# Substitutions in a minibinder against a bacterial YdhG-like domain-containing protein

The target is a bacterial YdhG-like domain-containing protein.

Target sequence: MEVSQLYEAKTTGTKRTTTPAKANKPKTHNDYLAAVTEDKRAALQKLRKAIKAAAPKAEECISYQLPAFRLNGKFLVAYGPGANHCGFYPGSVGQAFKKELKGYDTSKGTVRFSADKPLPAVLVRKLVRLRIEEKG

Starting binder sequence: SNFTDKDKDIAEVGLLYFAIMFWEGKDMEAVKKSILAQARKEGASKKAVKAISQSMDVLYLMLLQELAENQ

Folding the sequences together gives this model.
């Protein structure tokens, strides 16, 4: 996922290899998701859709090699695959929803879920809306 | 604060990414270097880059403590 994209950047440390080394870094969410396994892609597209529904004015971008959303030029939320999970990164607002997030692996700023147990769309929208309020 | 909104945004995303990579078990010295390089590329001030570096050092200690408490 984003980590693999970062250490793939080191493959150009010796450079010269003519392959489009870091040139395959995704520039859009569609490009990013095309390289993800189908089960994770389906779950992350569901998450992406729920984010867009809660923040229709937010712009998609790639930030720190993560598919992310910005609202009014400021970072809002991000998502991405992990080695054995999918990640949603709504910032610290997840702590306000500890009860609803019971059953998911959470830490500060992150929510991890398996591809076969995606976050409910209504919960994603609640997290994003609170994040919008937090950003002012 | 002497930090711009842009600097604050870059720092927030960088520190978030640092925490994500910690839990993924990555080489945190390499991750730190990558975050600082990206922050410079996105136009963070030199003062902001220094603050991000110091914040990652503090965050690393906090994450180590959290890991130890979860064992």
């Amino acid at each position: 996922m984003e980590v693999s994209q970062l250490y793939e950047a080191k493959t150009t440390g010796t450079k010269r290899t003519t392959t489009p080394a870091k040139a395959n870094k995704p520039k859009t969410h569609n490009d990013y998701l095309a390289a993800v396994t189908e089960d994770k892609r389906a779950a992350l597209q569901k998450l992406r859709k729920a984010i867009k529904a809660a923040a229709p004015k937010a712009e998609e971008c790639i930030s720190y090699q993560l598919p992310a959303f910005r609202l009014n030029g400021k970072f809002l939320v991000a998502y991405g695959p992990g080695a054995n999970h999918c990640g949603f990164y709504p910032g610290s607002v997840g702590q306000a929803f500890k009860k609803e997030l019971k059953g998911y692996d959470t830490s500060k700023g992150t929510v991890r879920f398996s591809a076969d147990k995606p976050l409910p769309a209504v919960l994603v929208r609640k997290l994003v809306r609170l994040r919008i309020e937090e950003k002012g | 604060s002497n930090f711009t909104d842009k600097d604050k945004d870059i720092a927030e995303v960088g520190l978030l990414y640092f925490a994500i990579m910690f839990w993924e078990g990555k080489d945190m010295e390499a991750v730190k270097k990558s975050i600082l390089a990206q922050a410079r590329k996105e136009g963070a001030s030199k003062k902001a880059v220094k603050a991000i570096s110091q914040s990652m050092d503090v965050l690393y200690l906090m994450l180590l403590q959290e890991l130890a408490e979860n064992q």

All structures here are computed rather than measured, as is every verdict on whether binding strengthens, weakens or holds.

## Met21 to Ile

Binder Met21, in helix 1, has no lasting contact with the target. Does replacing it with Ile matter?

Predicted affinity falls, so the starting design remains the reference, meaning the best design so far. The variant cannot be placed reliably on the target, and contacts do not explain the loss.

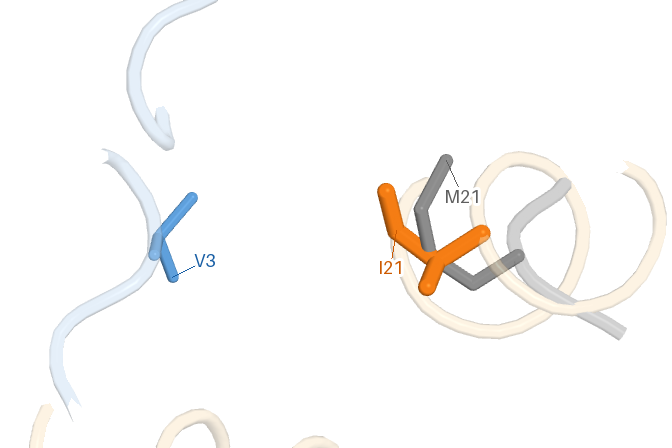
Met21 to Ile near target Val3, with the old side chain gray, the new one orange and the target blue. Here and below, any dashes link polar atoms that lie close in one sampled model; the discussion ignores those that don't recur across predictions.

## Glu42 to Arg

In helix 2, binder Glu42 only grazes target Tyr64. What happens when it becomes Arg?

Computed binding goes down, and the substitution is dropped. No dependable binding arrangement emerges, but the reversed charge may be unwelcome near target Arg70.

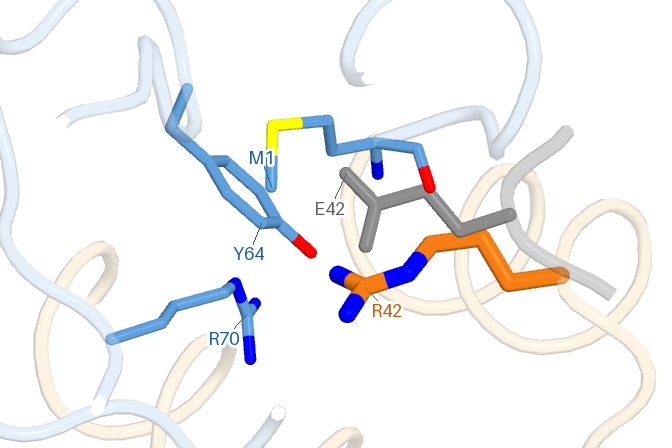
Glu42 to Arg, with target Met1, Tyr64 and Arg70.

## Glu24 to Asp

Binder Glu24, in helix 1, hydrogen-bonds to target His85. How does the shorter Asp fare?

Predicted affinity is about the same, and Glu stays. Asp24 bonds to the backbone of target Ala83 instead, so one polar contact apparently stands in for another.

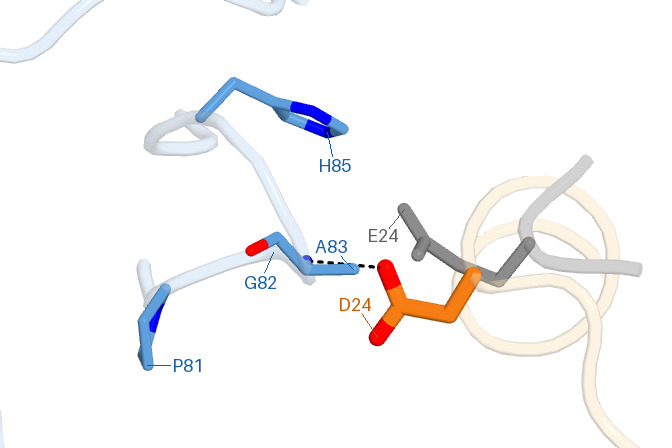
Glu24 to Asp, with target Pro81, Gly82, Ala83 and His85.

## Met21 to Gln

What if binder Met21, which lacks a regular partner on the target, becomes Gln?

Computed binding holds level, and the reference is unchanged. Gln finds no partner either. Unlike Ile, neither Met nor Gln branches next to the backbone, which may suit this helix better.

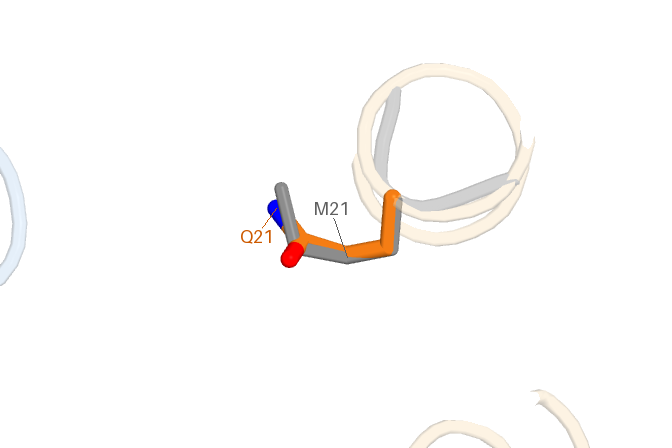
Met21 to Gln, with the old binder laid onto the new pose and no target residue close enough to draw.

## Glu12 to Asp

From helix 1, binder Glu12 rests against target Phe75 and forms salt bridges with target Arg131 and Lys135. What does shortening it to Asp do?

The substitution is predicted to diminish binding and is set aside. The variant's placement is uncertain. Since the charge is preserved, the likely problem is reach: Asp may be too short to serve these partners together.

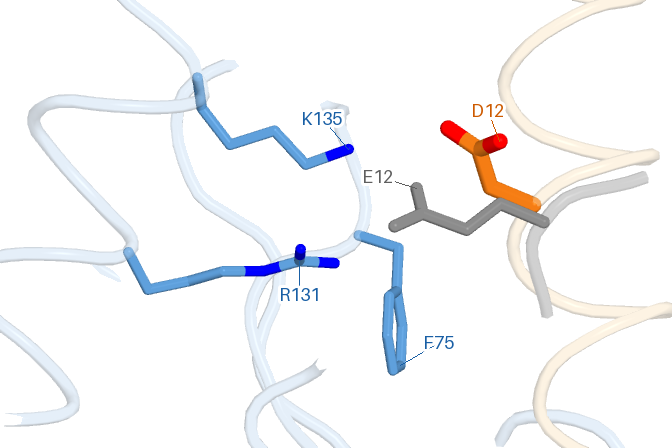
Glu12 to Asp, with target Phe75, Arg131 and Lys135.

## Glu42 to His

Binder Glu42 sits at the edge of target Tyr64. How does His compare there?

Predicted affinity falls, so Glu is retained. The model settles on no clear complex. His and Arg both remove a negative charge, suggesting that the acid helps despite its scant direct contact.

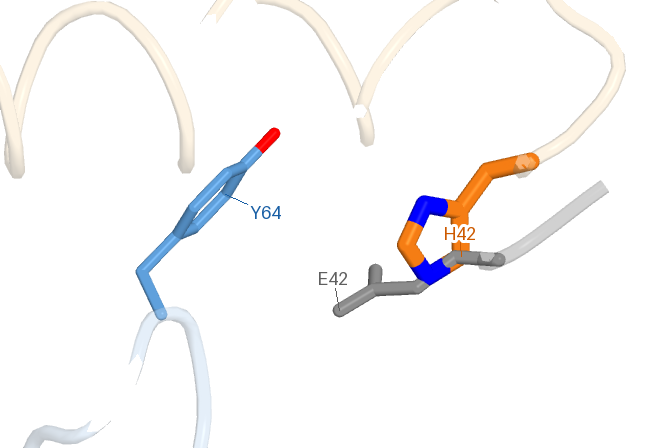
Glu42 to His, with target Tyr64.

## Tyr17 to Arg

Binder Tyr17, in helix 1, lies against target Leu66. What follows from putting Arg there?

Computed binding goes down, and the reference keeps Tyr. The new contacts cannot be read with confidence, but a flexible, charged chain probably covers leucine less well than an aromatic ring does.

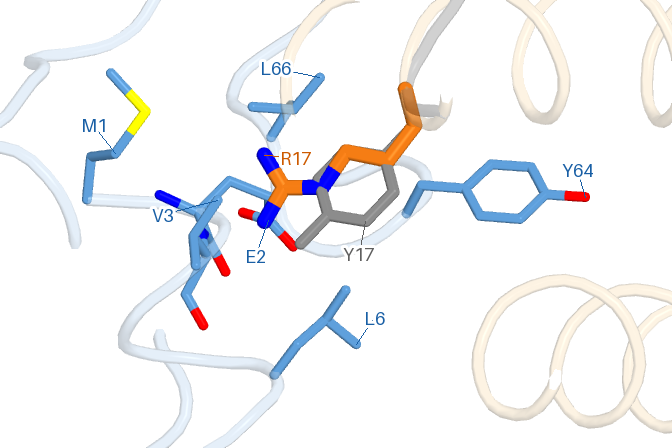
Tyr17 to Arg, with the variant laid onto the earlier design's pose, near target residues including Leu6, Tyr64 and Leu66.

## Ser34 to Tyr

Binder Ser34, in helix 2, makes no consistent target contact. What does the much larger Tyr change?

Predicted affinity stays roughly where it was, and Ser remains. Tyr34 hydrogen-bonds to target Gln65, a bond that may merely replace those both groups would make with water.

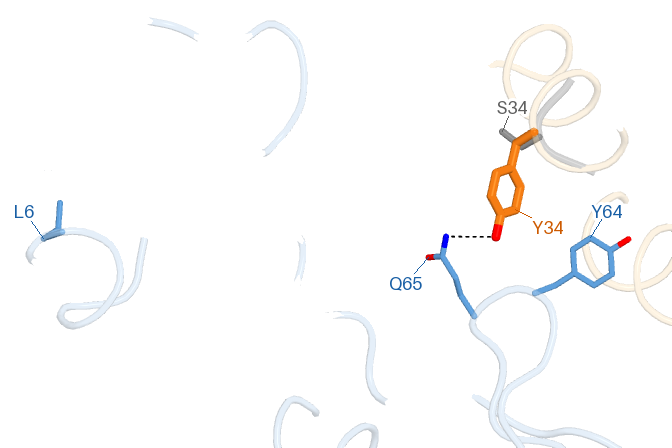
Ser34 to Tyr, with target Leu6, Tyr64 and Gln65.

## Ala19 to Thr

In helix 1, binder Ala19 has no settled contact with the target. How does Thr do in its place?

This substitution is predicted to boost binding, and the variant becomes the reference. Thr19 brushes target Lys108 and Thr110, while binder Glu66 gains a hydrogen bond to target Ser107. The added bulk may help seat the binder along this stretch.

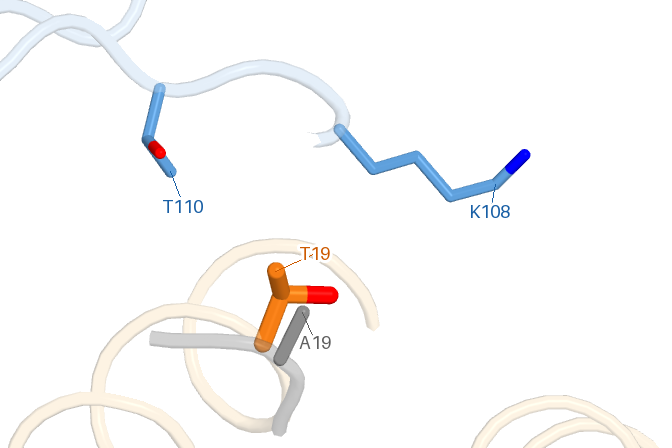
Ala19 to Thr, with target Lys108 and Thr110.

## Glu66 to Trp

Binder Glu66, in helix 3, now hydrogen-bonds to target Ser107. What is the effect of Trp here?

Predicted affinity falls, and Glu is kept. Trp66 leans on Ser107 without the hydrogen bond. A large ring probably gains too little from a small polar residue to repay the lost bond and charge.

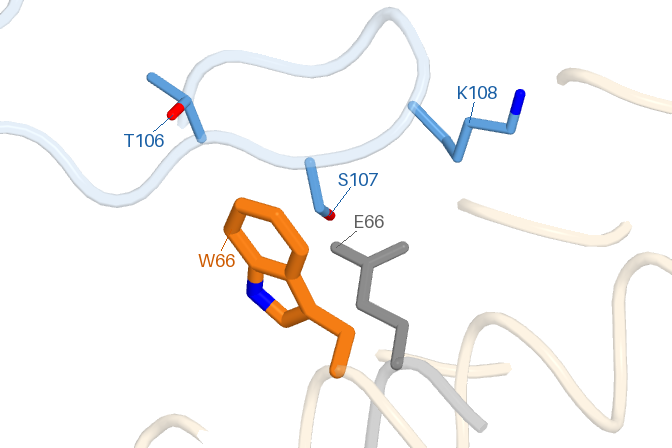
Glu66 to Trp, with target Thr106, Ser107 and Lys108.

## Glu29 to Lys

Binder Glu29, in helix 2, does not regularly touch the target. What comes of reversing its charge with Lys?

Computed binding goes up, and Lys29 joins Thr19 in the reference. The binder shifts, bringing its Lys29, Met28 and Tyr60 against target Tyr7 and its Thr19 more firmly onto target Lys108. Nearby target Glu8 may favor the positive charge, while the lysine's hydrocarbon stem suits the tyrosine ring.

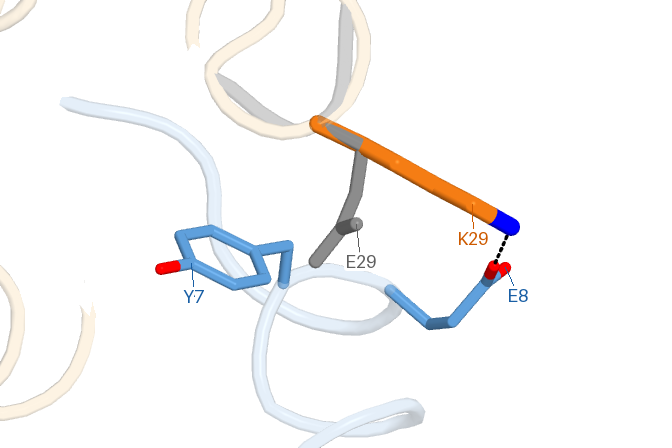
Glu29 to Lys, with the old binder laid onto the new pose, beside target Tyr7 and Glu8.

## Leu67 to Thr

Binder Leu67, in helix 3, lacks a stable target contact. Does the smaller, more polar Thr make a difference?

Computed binding is essentially unchanged, so Leu stays. Thr67 is likewise unengaged. Binder Leu59 comes to rest on target Lys108, without evident net benefit.

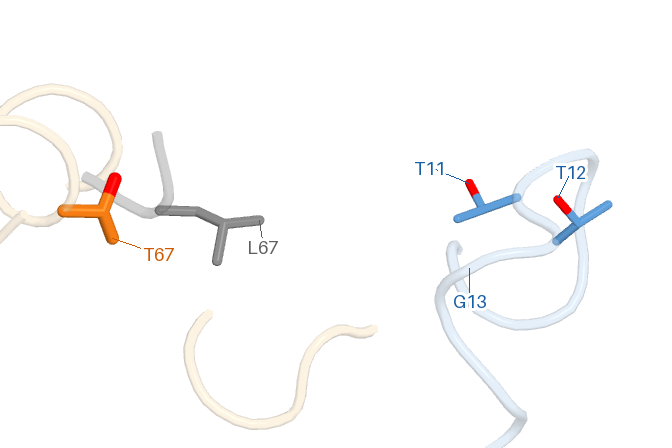
Leu67 to Thr, with target Thr11, Thr12 and Gly13.

## Leu16 to His

Binder Leu16, in helix 1, nestles against target Phe75 and Tyr89. How does His fare beside these rings?

Predicted affinity falls sharply, and the variant is discarded. No trustworthy placement is found. The likely cost is burying polar ring nitrogens where leucine offers a hydrophobic surface.

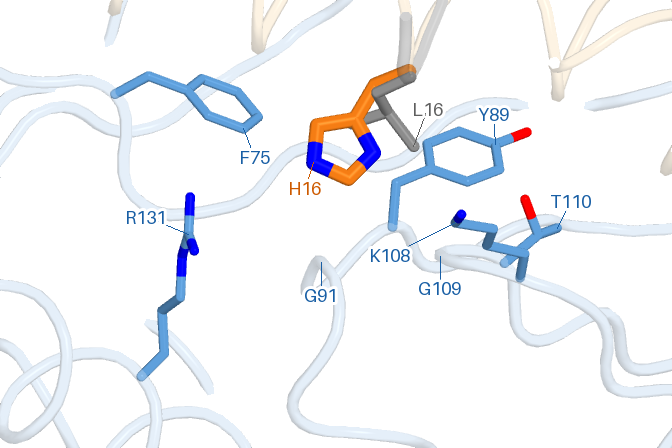
Leu16 to His, among target residues including Phe75, Tyr89 and Thr110.

## Asp57 to Ile

From helix 3, binder Asp57 touches target Leu6 and hydrogen-bonds to target Tyr7. What happens with the hydrophobic Ile?

The substitution is predicted to diminish binding and is not kept. Ile57 loses hold of the target and the binder shifts: its Met28 and Tyr60 leave Tyr7, and its Glu66 loses a salt bridge to target Lys108. The Asp hydrogen bond may therefore align a wider patch.

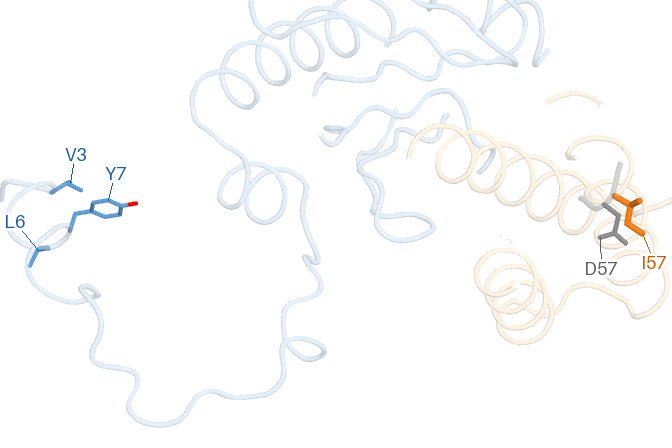
Asp57 to Ile, with target Val3, Leu6 and Tyr7.

## Met62 to Glu

Binder Met62, in helix 3, makes only glancing contact with target Lys108. How does Glu compare?

Predicted affinity rises, and Glu62 enters the reference. It forms a salt bridge with Lys108, while binder Glu66 gives up its own. Binder Leu59 also settles against Lys108, and binder Thr19 against target Thr110. Position 62 may be the better place from which to pair with this lysine.

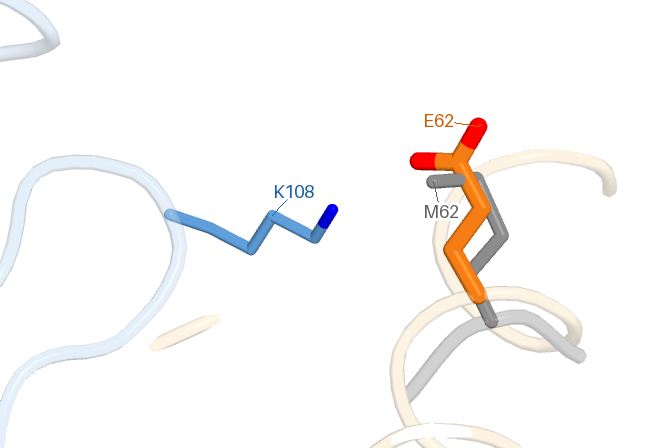
Met62 to Glu, with target Lys108.

## Leu16 to Lys

What if binder Leu16, which contacts target Phe75 and Tyr89, becomes Lys?

Computed binding goes down steeply, and Leu stays. The binder sits differently, with Lys16 touching target Leu66 and Tyr89 and hydrogen-bonding to target Tyr89 and the backbone of target Pro81. It no longer meets Phe75. Together with His, this suggests that the site needs a nonpolar side chain.

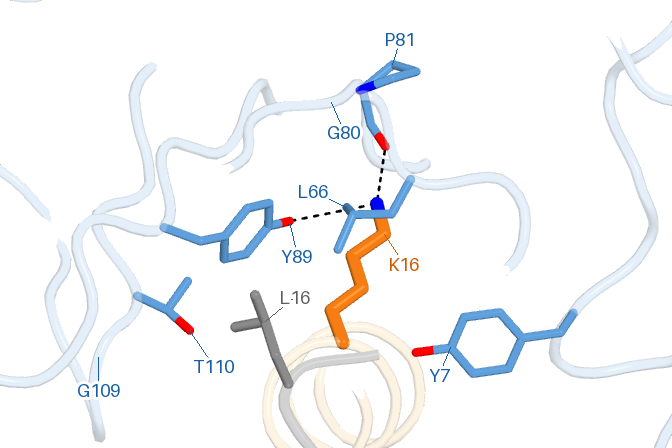
Leu16 to Lys, among target residues including Leu66, Pro81 and Tyr89.

## Ala19 to Thr, Glu29 to Lys and Met62 to Glu together

The best design of the series carries these three substitutions, and its predicted affinity is far above that of the start.

Final binder sequence: SNFTDKDKDIAEVGLLYFTIMFWEGKDMKAVKKSILAQARKEGASKKAVKAISQSMDVLYLELLQELAENQ

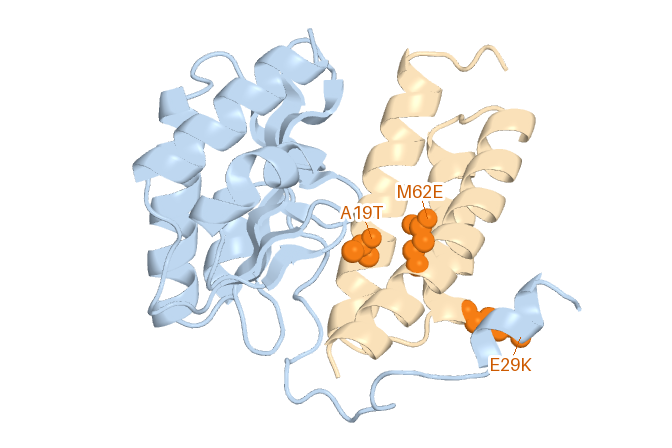
The final complex, with the target pale blue, the binder pale orange and the side chains that differ from the start as orange spheres.

What does this target want from a binder? In helix 1, the predictions favor a hydrophobic face, with Val13, Leu16, Tyr17 and Ile20 covering target Tyr64, Leu66, Phe75 and Tyr89. Acids border it: binder Asp9 pairs with target Arg70, and binder Glu12 with target Arg131 and Lys135.

Around target Tyr7, they favor a positive Lys29 on the binder, which pairs with target Glu8 in the final model, and a hydrogen-bonding Asp57. Along target Ser107 to Thr110, they favor the binder's modestly sized Thr19 and acidic Glu62 and Glu66.

On the binder, the predictions argue most strongly against polar or charged replacements for Leu16. They also disfavor shortening Glu12, putting Arg at 17 or Ile at 21, and giving up the acids at 42, 57 or 66.